The target is the flagellar protein FliS from Bacillus sp. FJAT-27225.

Target sequence: MDIETLEELLLGNTGLLISLRMGDGVQQVKVSQIIEVIDHLSEEWAESESIPKKAANLFVDLYAAAYSTLGLYSEEEMIRIEDAVDKIMDSVRKCWSDKTV

Starting binder, an antibody Fv: VH: QVQLVQSGAEVKKPGASVKVSCKASGYISRLDLISWVRQAPGQGLEWMGWILLYNGATSYNQKLQGRVTMTTDTSTSTAYMELRSLRSDDTAVYYCARNRLTGHISFDYWGQGTLVTVSS VL: DIVMTQSPDSLAVSLGERATINCKSSQSLYVSEKGINLLTWYQQKPGQPPKLLIYWASTRESGVPDRFSGSGSGTDFTLTISSLQAEDVAVYYCQSTRSVNLTFGQGTKLEIK

Predicted starting complex, target first:
């Protein structure tokens, strides 16, 4: 449940972004694991004014990397991928959500 | 800016192996891929595969699978391509080229090329 | 695999004149959701590695002169050099980026007439 686990889930040999680039699509188990790790990290960082640089590096390109692979897929598959990535990005946004309004 | 510098020319006999290096310098992202592309004399370009420089994840052109192995040394930002069981029709200039997991998937930086000559 | 076919195989064009190179893909490279075509053009001058010219069919890479333009959609694409310069002598390749196995056209050799 740490940043190294998140990195493996995204960029490992069976990671989300690697699988997408290989034409293997999105695996919902992988998506759920990524969301779980990000949500845990978000709670861990909740009282901090910052997040680790390694996390920022993973987050800044996550959507762009997934988006760049969409041309490999049918329109129906593109929609499923976009939906999964949008859910992941919802968890990413929690990591620096404004706690006051 | 990214710069790719490859190892020098090689002369090999049929049946031998060759290992070409490609050292990346400049700004290197964990999302950078090194692709290998070869060009036989007077011929076009053939994509051989890519390797993720960060962790060594690979994808190979199926036509070469079984004879090619790509590896990385992350401490030196160097990619390697090894081609085994060389044949005379493997004579070519071997290029490394960068593409990325993000943005356009085109090869924006290329190494200078490595001539590999396979002859008896 | 997506087969990329270029025409002509070679052409000779006078300095200052327009050069036109065509590329046809065996499958559509158009991604309707993104509104782009996954087609790339490279230039390879004698004795040099290829150089990226145009991506997404019509977007010039930084530093590429305005005389280079790309057009087309779906399966039919064109690279145009509006006013040929001496340094434009090269082989030009198109490439699909719409499949896992990246494929190149056979190349078009451009010479000065």
């Amino acid at each position: 449940m740490d940043i190294e686990t998140l990195e493996e889930l995204l960029l490992g040999n069976t990671g989300l972004l690697i699988s997408l680039r290989m034409g293997d699509g999105v695996q919902q188990v992988k998506v759920s694991q990524i969301i779980e790790v990000i949500d845990h990290l978000s709670e861990e960082w909740a009282e901090s004014e910052s997040i680790p640089k390694k996390a920022a590096n993973l987050f800044v390109d996550l959507y762009a990397a997934a988006y760049s692979t969409l041309g490999l897929y049918s329109e129906e598959e593109m929609i499923r991928i976009e939906d999964a990535v949008d859910k992941i990005m919802d968890s990413v946004r929690k990591c620096w959500s404004d706690k006051t309004v | 800016q990214v710069q790719l510098v490859q190892s020098g020319a090689e002369v090999k006999k049929p049946g031998a192996s060759v290992k070409v290096s490609c050292k990346a310098s400049g700004y290197i992202s964990r999302l950078d891929l090194i692709s290998w592309v070869r060009q036989a004399p007077g011929q076009g370009l053939e994509w051989m595969g890519w390797i993720l420089l960060y962790n060594g994840a690979t994808s190979y052109n199926q036509k070469l699978q079984g004879r090619v192995t790509m590896t990385t040394d992350t401490s030196t930002s160097t990619a390697y391509m090894e081609l085994r069981s060389l044949r005379s029709d493997d004579t070519a200039v071997y290029y490394c080229a960068r593409n990325r997991l993000t943005g356009h998937i085109s090869f924006d930086y290329w190494g200078q090329g490595t001539l590999v000559t396979v002859s008896s | 695999d997506i087969v990329m076919t270029q025409s002509p195989d070679s052409l000779a064009v006078s300095l200052g004149e327009r050069a036109t190179i065509n590329c046809k893909s065996s499958q559509s490279l158009y991604v309707s959701e993104k509104g782009i075509n996954l087609l790339t053009w490279y230039q390879q001058k004698p004795g040099q590695p290829p150089k990226l010219l145009i991506y997404w069919a019509s977007t010039r890479e930084s530093g590429v002169p305005d005389r280079f333009s790309g057009s087309g959609s779906g399966t039919d694409f064109t690279l145009t050099i509006s006013s040929l310069q001496a340094e434009d002598v090269a082989v030009y390749y198109c490439q699909s980026t719409r499949s896992v196995n990246l494929t190149f056209g056979q190349g078009t050799k451009l010479e000065i007439k």

Every structure and every verdict on binding below comes from computation, not from an experiment.

## Trial 1: H:L31->S / H:L101->D

Binder residues carry the prefix H: or L: for the heavy or light chain, and are numbered straight along each chain rather than by an antibody scheme. H:L31 sits in CDR-H1 and packs against the target's L11 and D61. H:L101, in CDR-H3, packs against the target's R21, and its backbone hydrogen-bonds to S68. This trial turns the first into serine and the second into aspartate.

Due to H:L31->S / H:L101->D, the interaction is predicted to be undermined, and the baseline stays as it was. In the model, H:S31 only grazes R21 and D61. H:D101 gains a salt bridge with R21 and keeps the backbone bond to S68. A likely reason is that small, polar serine gives up the greasy contact with L11, and the new charge pair doesn't make up for everything lost. With two mutations at once, the blame can't be divided.

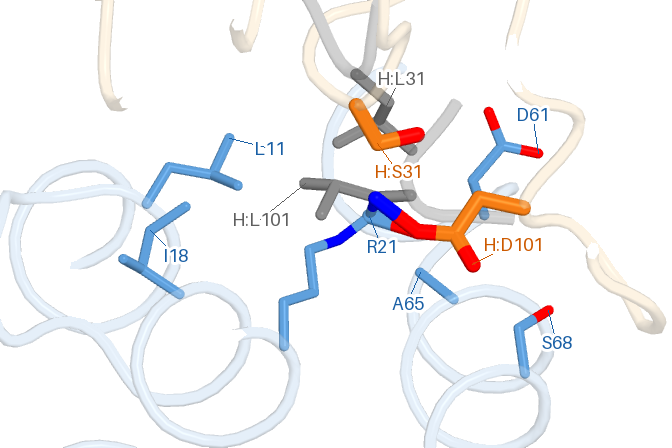
H:L31->S / H:L101->D near target residues L11, R21, D61 and S68, with the old side chains in gray, the new ones in orange and the target's residues in blue. Only one of the repeated predictions is pictured each time, with dashes for its possible hydrogen bonds; a bond that most other predictions lack is treated as absent in the text.

## Trial 2: L:V100->H

L:V100 is in CDR-L3, where its small, oily side chain packs against the target's M22. The mutation puts a histidine there, which is larger and more polar.

Predicted binding of this binder to the target, given L:V100->H, drops sharply. The baseline is unchanged. The model can't place the new side chain with any certainty, so the contacts don't explain the size of the fall. Polarity offers a tentative reason: histidine is a poorer match than valine for a greasy methionine.

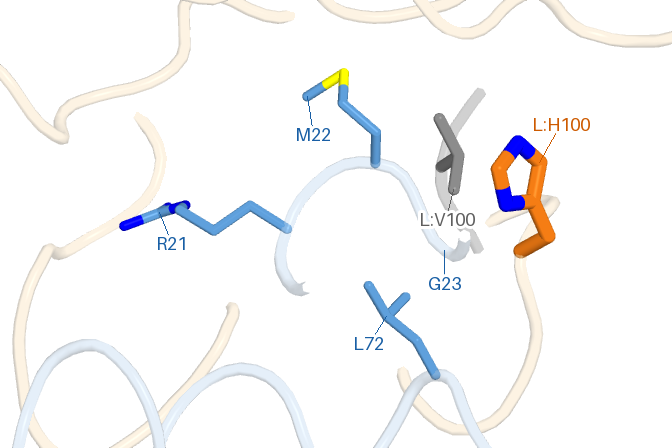
L:V100->H beside target residues R21, M22, G23 and L72.

## Trial 3: H:R30->M

H:R30, in CDR-H1, makes a salt bridge with the target's E7 and also packs against L11. Methionine is about as long and just as flexible, but it has no charge, so this mutation gives up the salt bridge.

Against the running best, the H:R30->M variant wins on predicted affinity, by a plain margin. It becomes the new baseline, so H:M30 is carried forward. H:M30 now packs against the target's N57 and L58, while nearby H:L52 picks up contact with L11. The probable gain is hydrophobic: an uncharged, oily side chain suits L58 better than a charged one would.

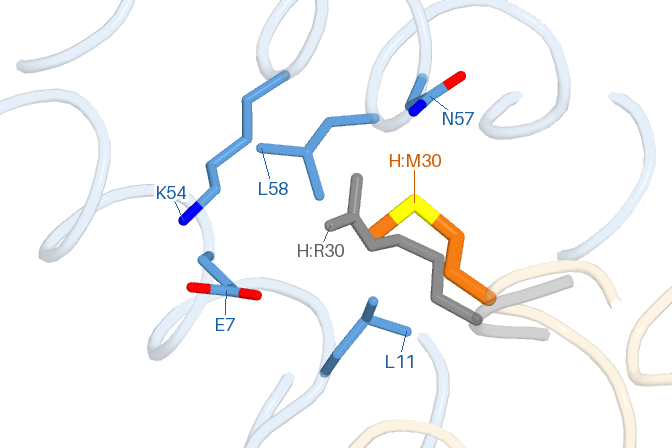
H:R30->M with target residues E7, L11, N57 and L58 nearby.

## Trial 4: H:L33->R / L:S99->G

H:L33 lies in CDR-H1 and has no steady contact with the target in the baseline. L:S99, in CDR-L3, makes only a light touch on the target's L72. The trial brings in a long, charged arginine at the first position and removes the side chain at the second.

If I had to sum up H:L33->R / L:S99->G in a word, it'd be worse, and by a large predicted margin. The baseline stays put. The modelled pose shifts: H:W50 and H:A57 lose their packing on the target's I18, and H:S59 loses M22. H:R33 itself just brushes I18. Arginine's charge is probably unwelcome beside that oily isoleucine, though the glycine may share the blame.

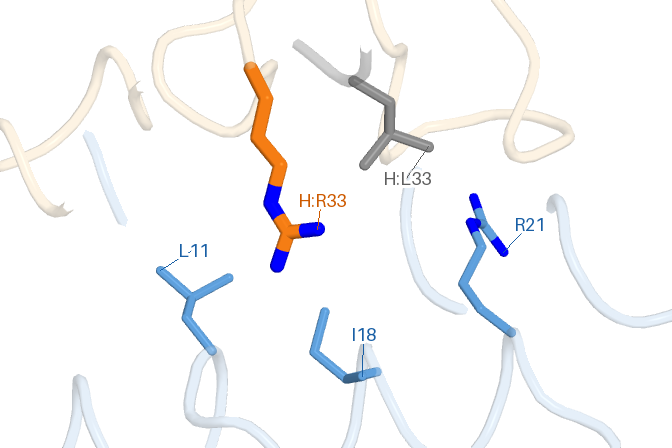
H:L33->R near target residues L11, I18 and R21.

## Trial 5: H:N55->S

H:N55 is a CDR-H2 residue whose side chain hydrogen-bonds to the backbone of the target's L11. Serine is shorter, but it is still polar and can still form hydrogen bonds.

It is through H:N55->S that the binder is modified, and its predicted affinity for the target holds steady. The mutation isn't adopted. H:S55 keeps the hydrogen bond to the L11 backbone and also packs against L11. That would explain the result: both side chains can do the same polar job.

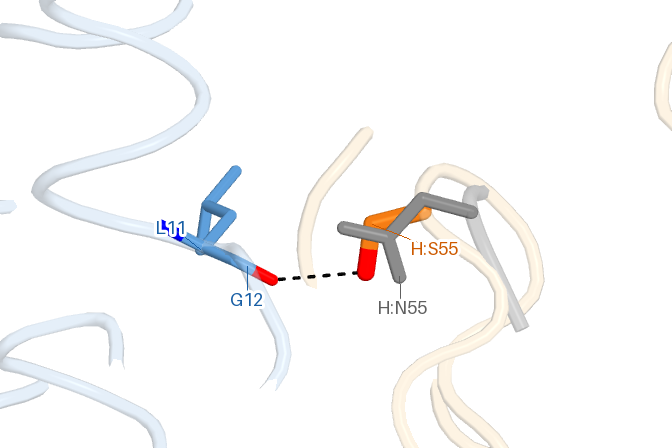
H:N55->S beside target residues L11 and G12.

## Trial 6: H:L33->F

This trial returns to H:L33 in CDR-H1, still without a steady partner on the target. The mutation swaps leucine for phenylalanine, which stays hydrophobic but adds a bulky aromatic ring.

Predicted binding outlook for H:L33->F: likely negative, and plainly so. The baseline keeps its leucine. The new ring only skims the target's I18, while H:W50 loses its own packing on that same isoleucine. Size is the likely problem, with the larger side chain costing a neighbor's contact and earning little itself.

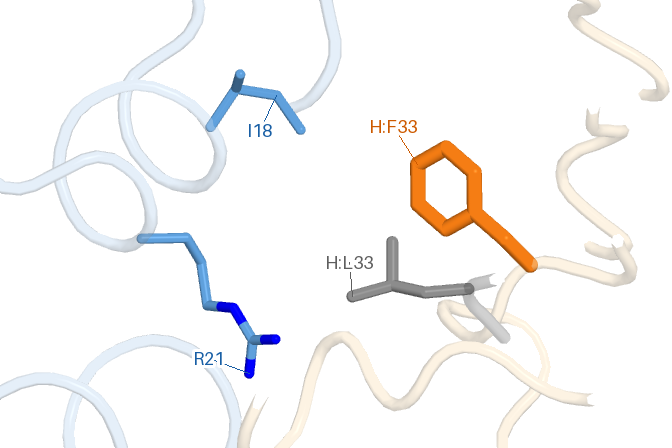
H:L33->F near target residues I18 and R21.

## Trial 7: H:Y54->V / L:L38->R

H:Y54, in CDR-H2, hydrogen-bonds to the target's E7 and packs against E7 and L11. L:L38, in CDR-L1, packs against the target's G71. The first becomes a small valine, the second a charged arginine.

Due to H:Y54->V / L:L38->R, the interaction is plainly undermined in the prediction, and neither change is kept. H:V54 makes only faint contact with E7 and L11. L:R38 forms a hydrogen bond to the backbone of S68 in place of its packing on G71. Valine is probably too small to cover what the tyrosine ring covered, but the arginine came along too, so its share is unknown.

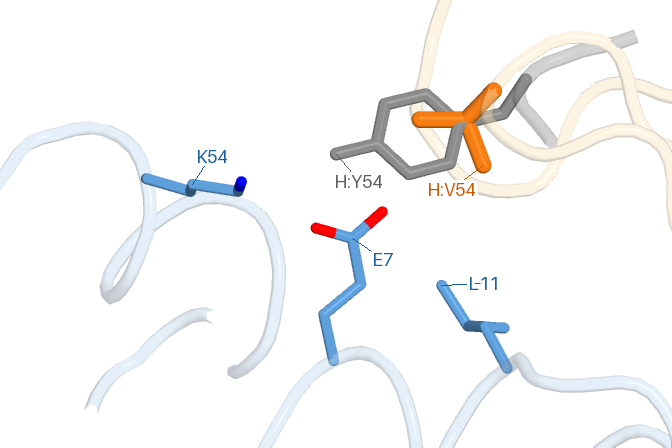
H:Y54->V with target residues E7, L11 and K54.

## Trial 8: H:L101->M / L:E33->R

H:L101, in CDR-H3, still packs against the target's R21, with its backbone bonded to S68. L:E33, in CDR-L1, packs against M78 but sits close to E75, another negative charge. Here the leucine becomes methionine and the glutamate becomes arginine, reversing the charge.

Predicted binding of this binder to the target, given H:L101->M / L:E33->R, rises clearly. Both mutations join the baseline. H:M101 packs against L17 and I18 and retains the backbone bond to S68. L:R33 keeps its contact with M78 and forms a salt bridge with E82. Removing a negative charge from an acidic patch is a sensible reason for some of the gain, but the pair can't be separated here.

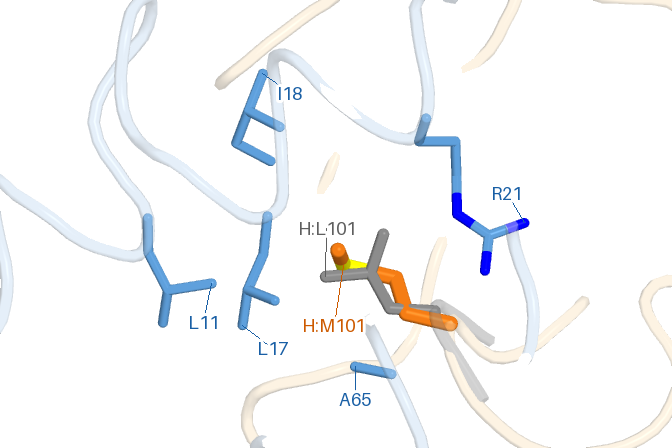
H:L101->M with target residues L17, I18 and R21 nearby.

## Trial 9: L:R33->L

The arginine just gained at L:33 packs against the target's M78 and pairs with E82. This mutation replaces it with leucine, which is hydrophobic and uncharged.

Against the running best, the L:R33->L variant ties on predicted affinity, so the arginine remains. L:L33 packs against E75 and M78 without the salt bridge. Oily contact with M78 may offset the lost charge pair, and leucine, like arginine, avoids placing a negative charge beside the acidic residues.

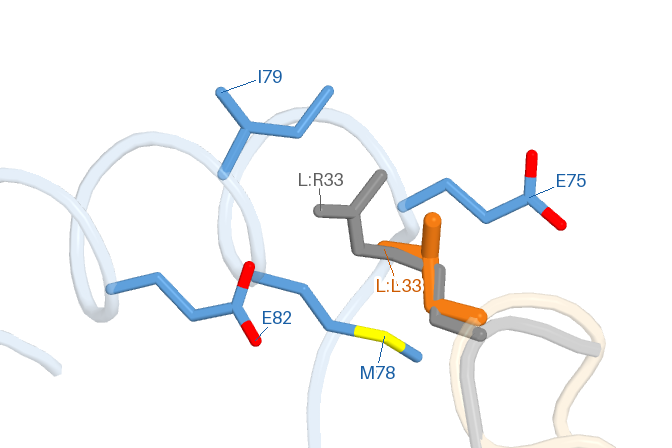
L:R33->L among target residues E75, M78, I79 and E82.

## Trial 10: H:L52->F / L:R33->L

The same light-chain mutation returns with a partner. H:L52, in CDR-H2, lightly touches the target's L11 and I18, and it becomes the larger phenylalanine. L:R33 again starts out packed on M78 and paired with E82.

If I had to sum up H:L52->F / L:R33->L in a word, it'd be worse, by a plain predicted margin. The baseline doesn't move. H:F52 packs against I18, but H:A57 and H:M101 both lose their contact with it. L:L33 still packs against M78. Because L:R33->L was neutral alone, suspicion falls on the phenylalanine, whose bulk may crowd its neighbors, though the combination could matter.

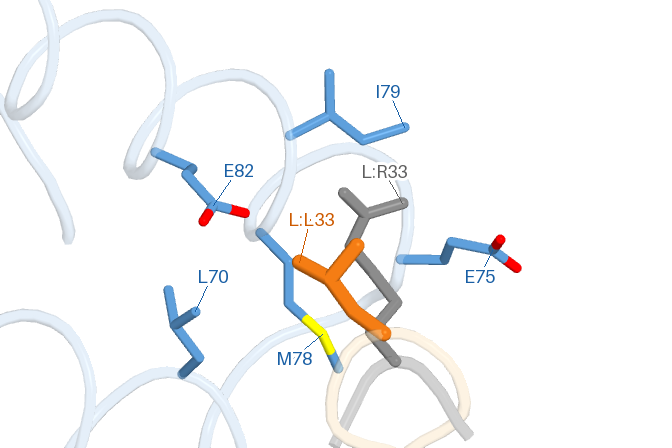
L:R33->L, one of this trial's two mutations, near target residues E75, M78 and E82.

## Trial 11: L:V100->P

L:V100 in CDR-L3 still packs against the target's M22. This time it becomes proline, which is also compact and nonpolar.

It is through L:V100->P that the binder is modified, and its affinity for the target is expected to hold steady. Valine stays in the baseline. L:P100 keeps the contact with M22 and adds packing on L72. The two side chains probably trade evenly because both are small and oily.

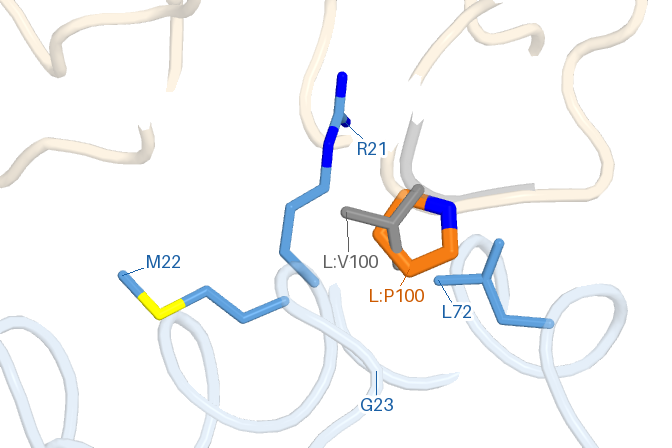
L:V100->P beside target residues M22 and L72.

## Trial 12: H:M101->D

H:M101 in CDR-H3 packs against the target's L17 and I18, with its backbone bonded to S68. The mutation tests aspartate here on its own, trading an oily side chain for a negative charge.

Predicted binding outlook for H:M101->D: likely negative, by a clear margin. Methionine stays. H:D101 forms a salt bridge with R21, keeps the backbone bond and adds another hydrogen bond to S68, yet it loses L17 and I18. The inference is that oily contact is worth more here than extra polar bonds.

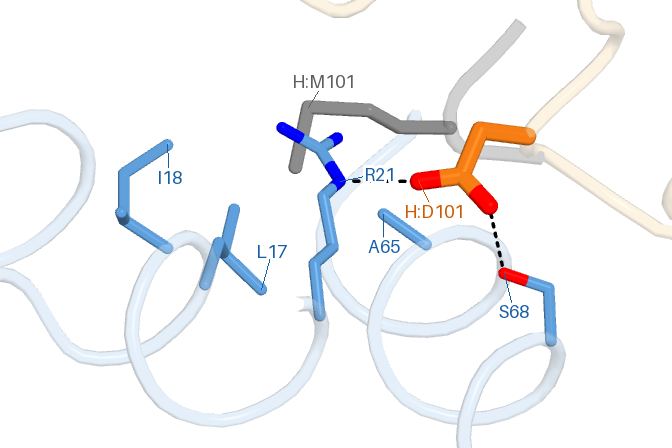
H:M101->D near target residues L17, I18, R21 and S68.

## Trial 13: H:Y54->F

H:Y54 in CDR-H2 hydrogen-bonds to the target's E7 and packs against E7 and L11. Phenylalanine keeps the aromatic ring and drops only the hydroxyl.

Due to H:Y54->F, the interaction is undisturbed as far as the prediction can tell. The baseline keeps tyrosine. H:F54 still packs against E7 and L11, but the hydrogen bond is gone. The ring seems to do most of the work at this position.

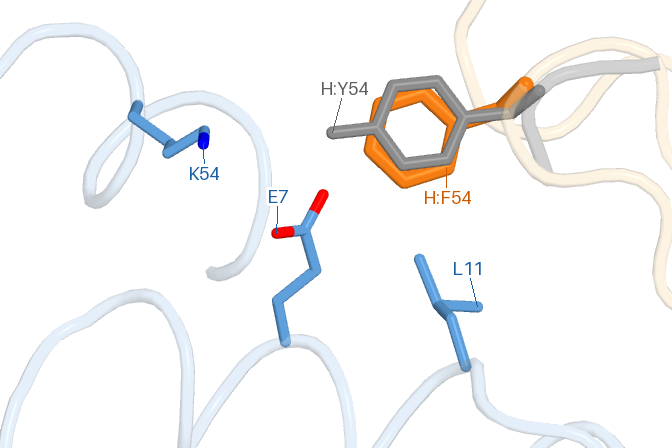
H:Y54->F with target residues E7, L11 and K54.

## Trial 14: H:T102->L

H:T102, in CDR-H3, packs against the target's D61, A64 and A65. Leucine is larger and fully hydrophobic.

Predicted binding of this binder to the target, given H:T102->L, stays level, and threonine is retained. H:L102 holds on to D61 and A64 but loses A65. The added oily surface brings no new contact, which fits the flat result.

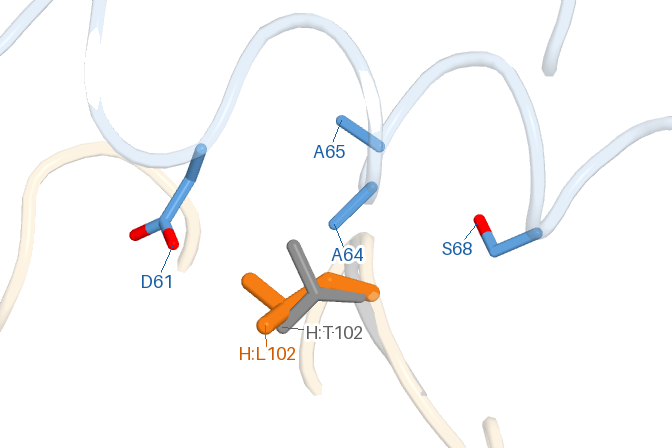
H:T102->L near target residues D61, A64 and A65.

## Trial 15: H:L52->Y

H:L52 in CDR-H2 has only light contact with the target's L11 and I18. This trial installs tyrosine, an aromatic residue with a polar hydroxyl.

Against the running best, the H:L52->Y variant loses on predicted affinity, and heavily. The baseline holds. H:Y52 does pack against I18, but H:A57 loses that same residue and L:V31 loses G71. Bulk is again the likely fault, as one larger contact displaces others.

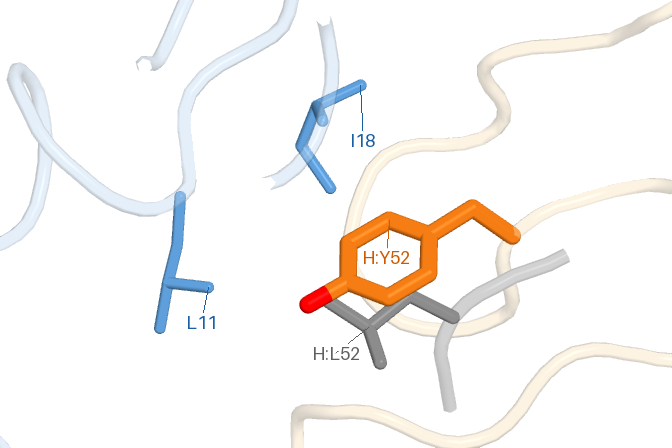
H:L52->Y beside target residues L11 and I18.

## Trial 16: H:G103->R

H:G103 sits in CDR-H3 and barely reaches the target's S68. Arginine gives this position a long, positively charged side chain.

If I had to sum up H:G103->R in a word, it'd be better, by a plain predicted margin, and the arginine enters the baseline. Oddly, H:R103 touches S68 no more firmly than glycine did. The changes are elsewhere: H:L33 packs against R21, H:N99 hydrogen-bonds to R21, and H:I105 reaches L72, while H:M101 loses I18 and H:T102 loses A65. The contacts don't show how the arginine would cause this.

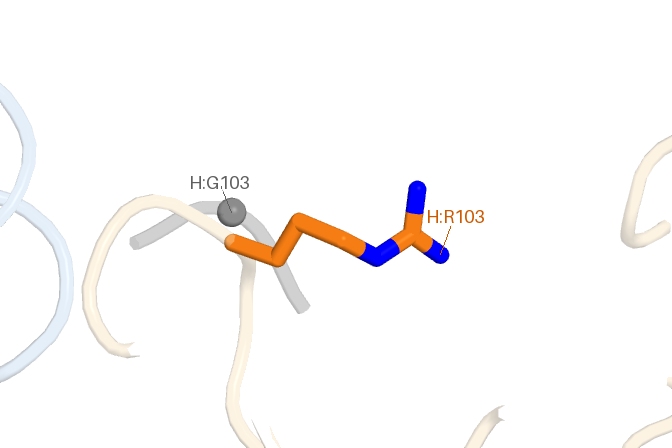
H:G103->R, with no target residue close enough to be drawn.

## Trial 17: L:L38->A

L:L38 in CDR-L1 packs against the target's G71. Alanine trims that side chain to a stub.

It is through L:L38->A that the binder is modified, and its predicted affinity for the target holds steady. The leucine stays. L:A38 has no steady contact, but L:V31 now packs against G71, which may cover the loss.

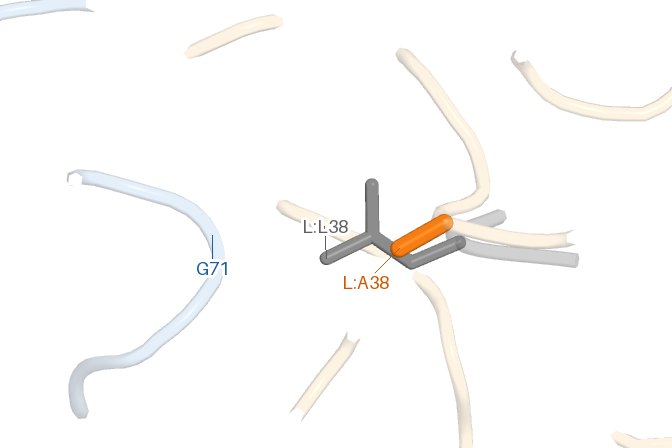
L:L38->A near target residue G71.

## What this target wants from a binder

The overall best is the design from trial 16, which carries H:R30->M, H:L101->M, L:E33->R and H:G103->R. It is predicted to bind far better than the start.

Final binder: VH: QVQLVQSGAEVKKPGASVKVSCKASGYISMLDLISWVRQAPGQGLEWMGWILLYNGATSYNQKLQGRVTMTTDTSTSTAYMELRSLRSDDTAVYYCARNRMTRHISFDYWGQGTLVTVSS VL: DIVMTQSPDSLAVSLGERATINCKSSQSLYVSRKGINLLTWYQQKPGQPPKLLIYWASTRESGVPDRFSGSGSGTDFTLTISSLQAEDVAVYYCQSTRSVNLTFGQGTKLEIK

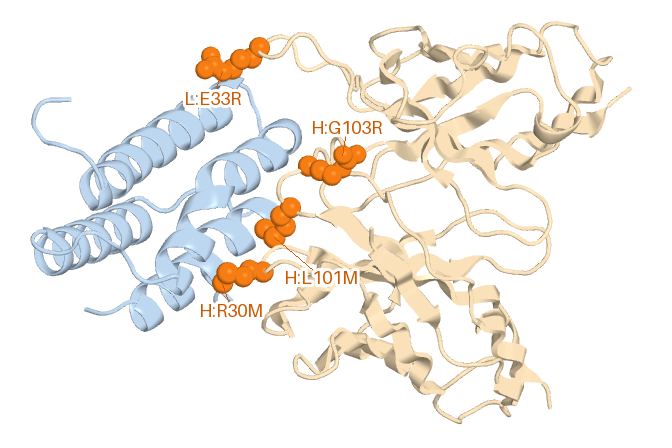
The whole final complex, with the target in pale blue, the binder in pale orange and the side chains that differ from the start as orange spheres.

The predictions favor a mostly oily interface with a few well-placed polar contacts. On the heavy chain, position 30 does better with flexible, uncharged methionine near L58 than with arginine. Position 101 wants a hydrophobic side chain: aspartate lost on its own despite its salt bridge with R21. Methionine's edge over leucine is less certain, since it arrived with another mutation.

Space looks tight around I18. Leucine is the best choice tried at H:33 and H:52, and larger aromatics there cost neighboring contacts. H:54, by contrast, suits an aromatic ring, with or without the hydroxyl. H:55 needs a small polar side chain that can bond to the L11 backbone, while H:102 tolerates either threonine or leucine.

On the light chain, position 100 calls for something small and nonpolar against M22, and histidine is best avoided. Position 33 faces E75 and E82, so arginine or leucine looks safer than glutamate. L:38 can shrink to alanine without predicted harm. Arginine at H:103 is favored too, but for reasons the contacts leave open.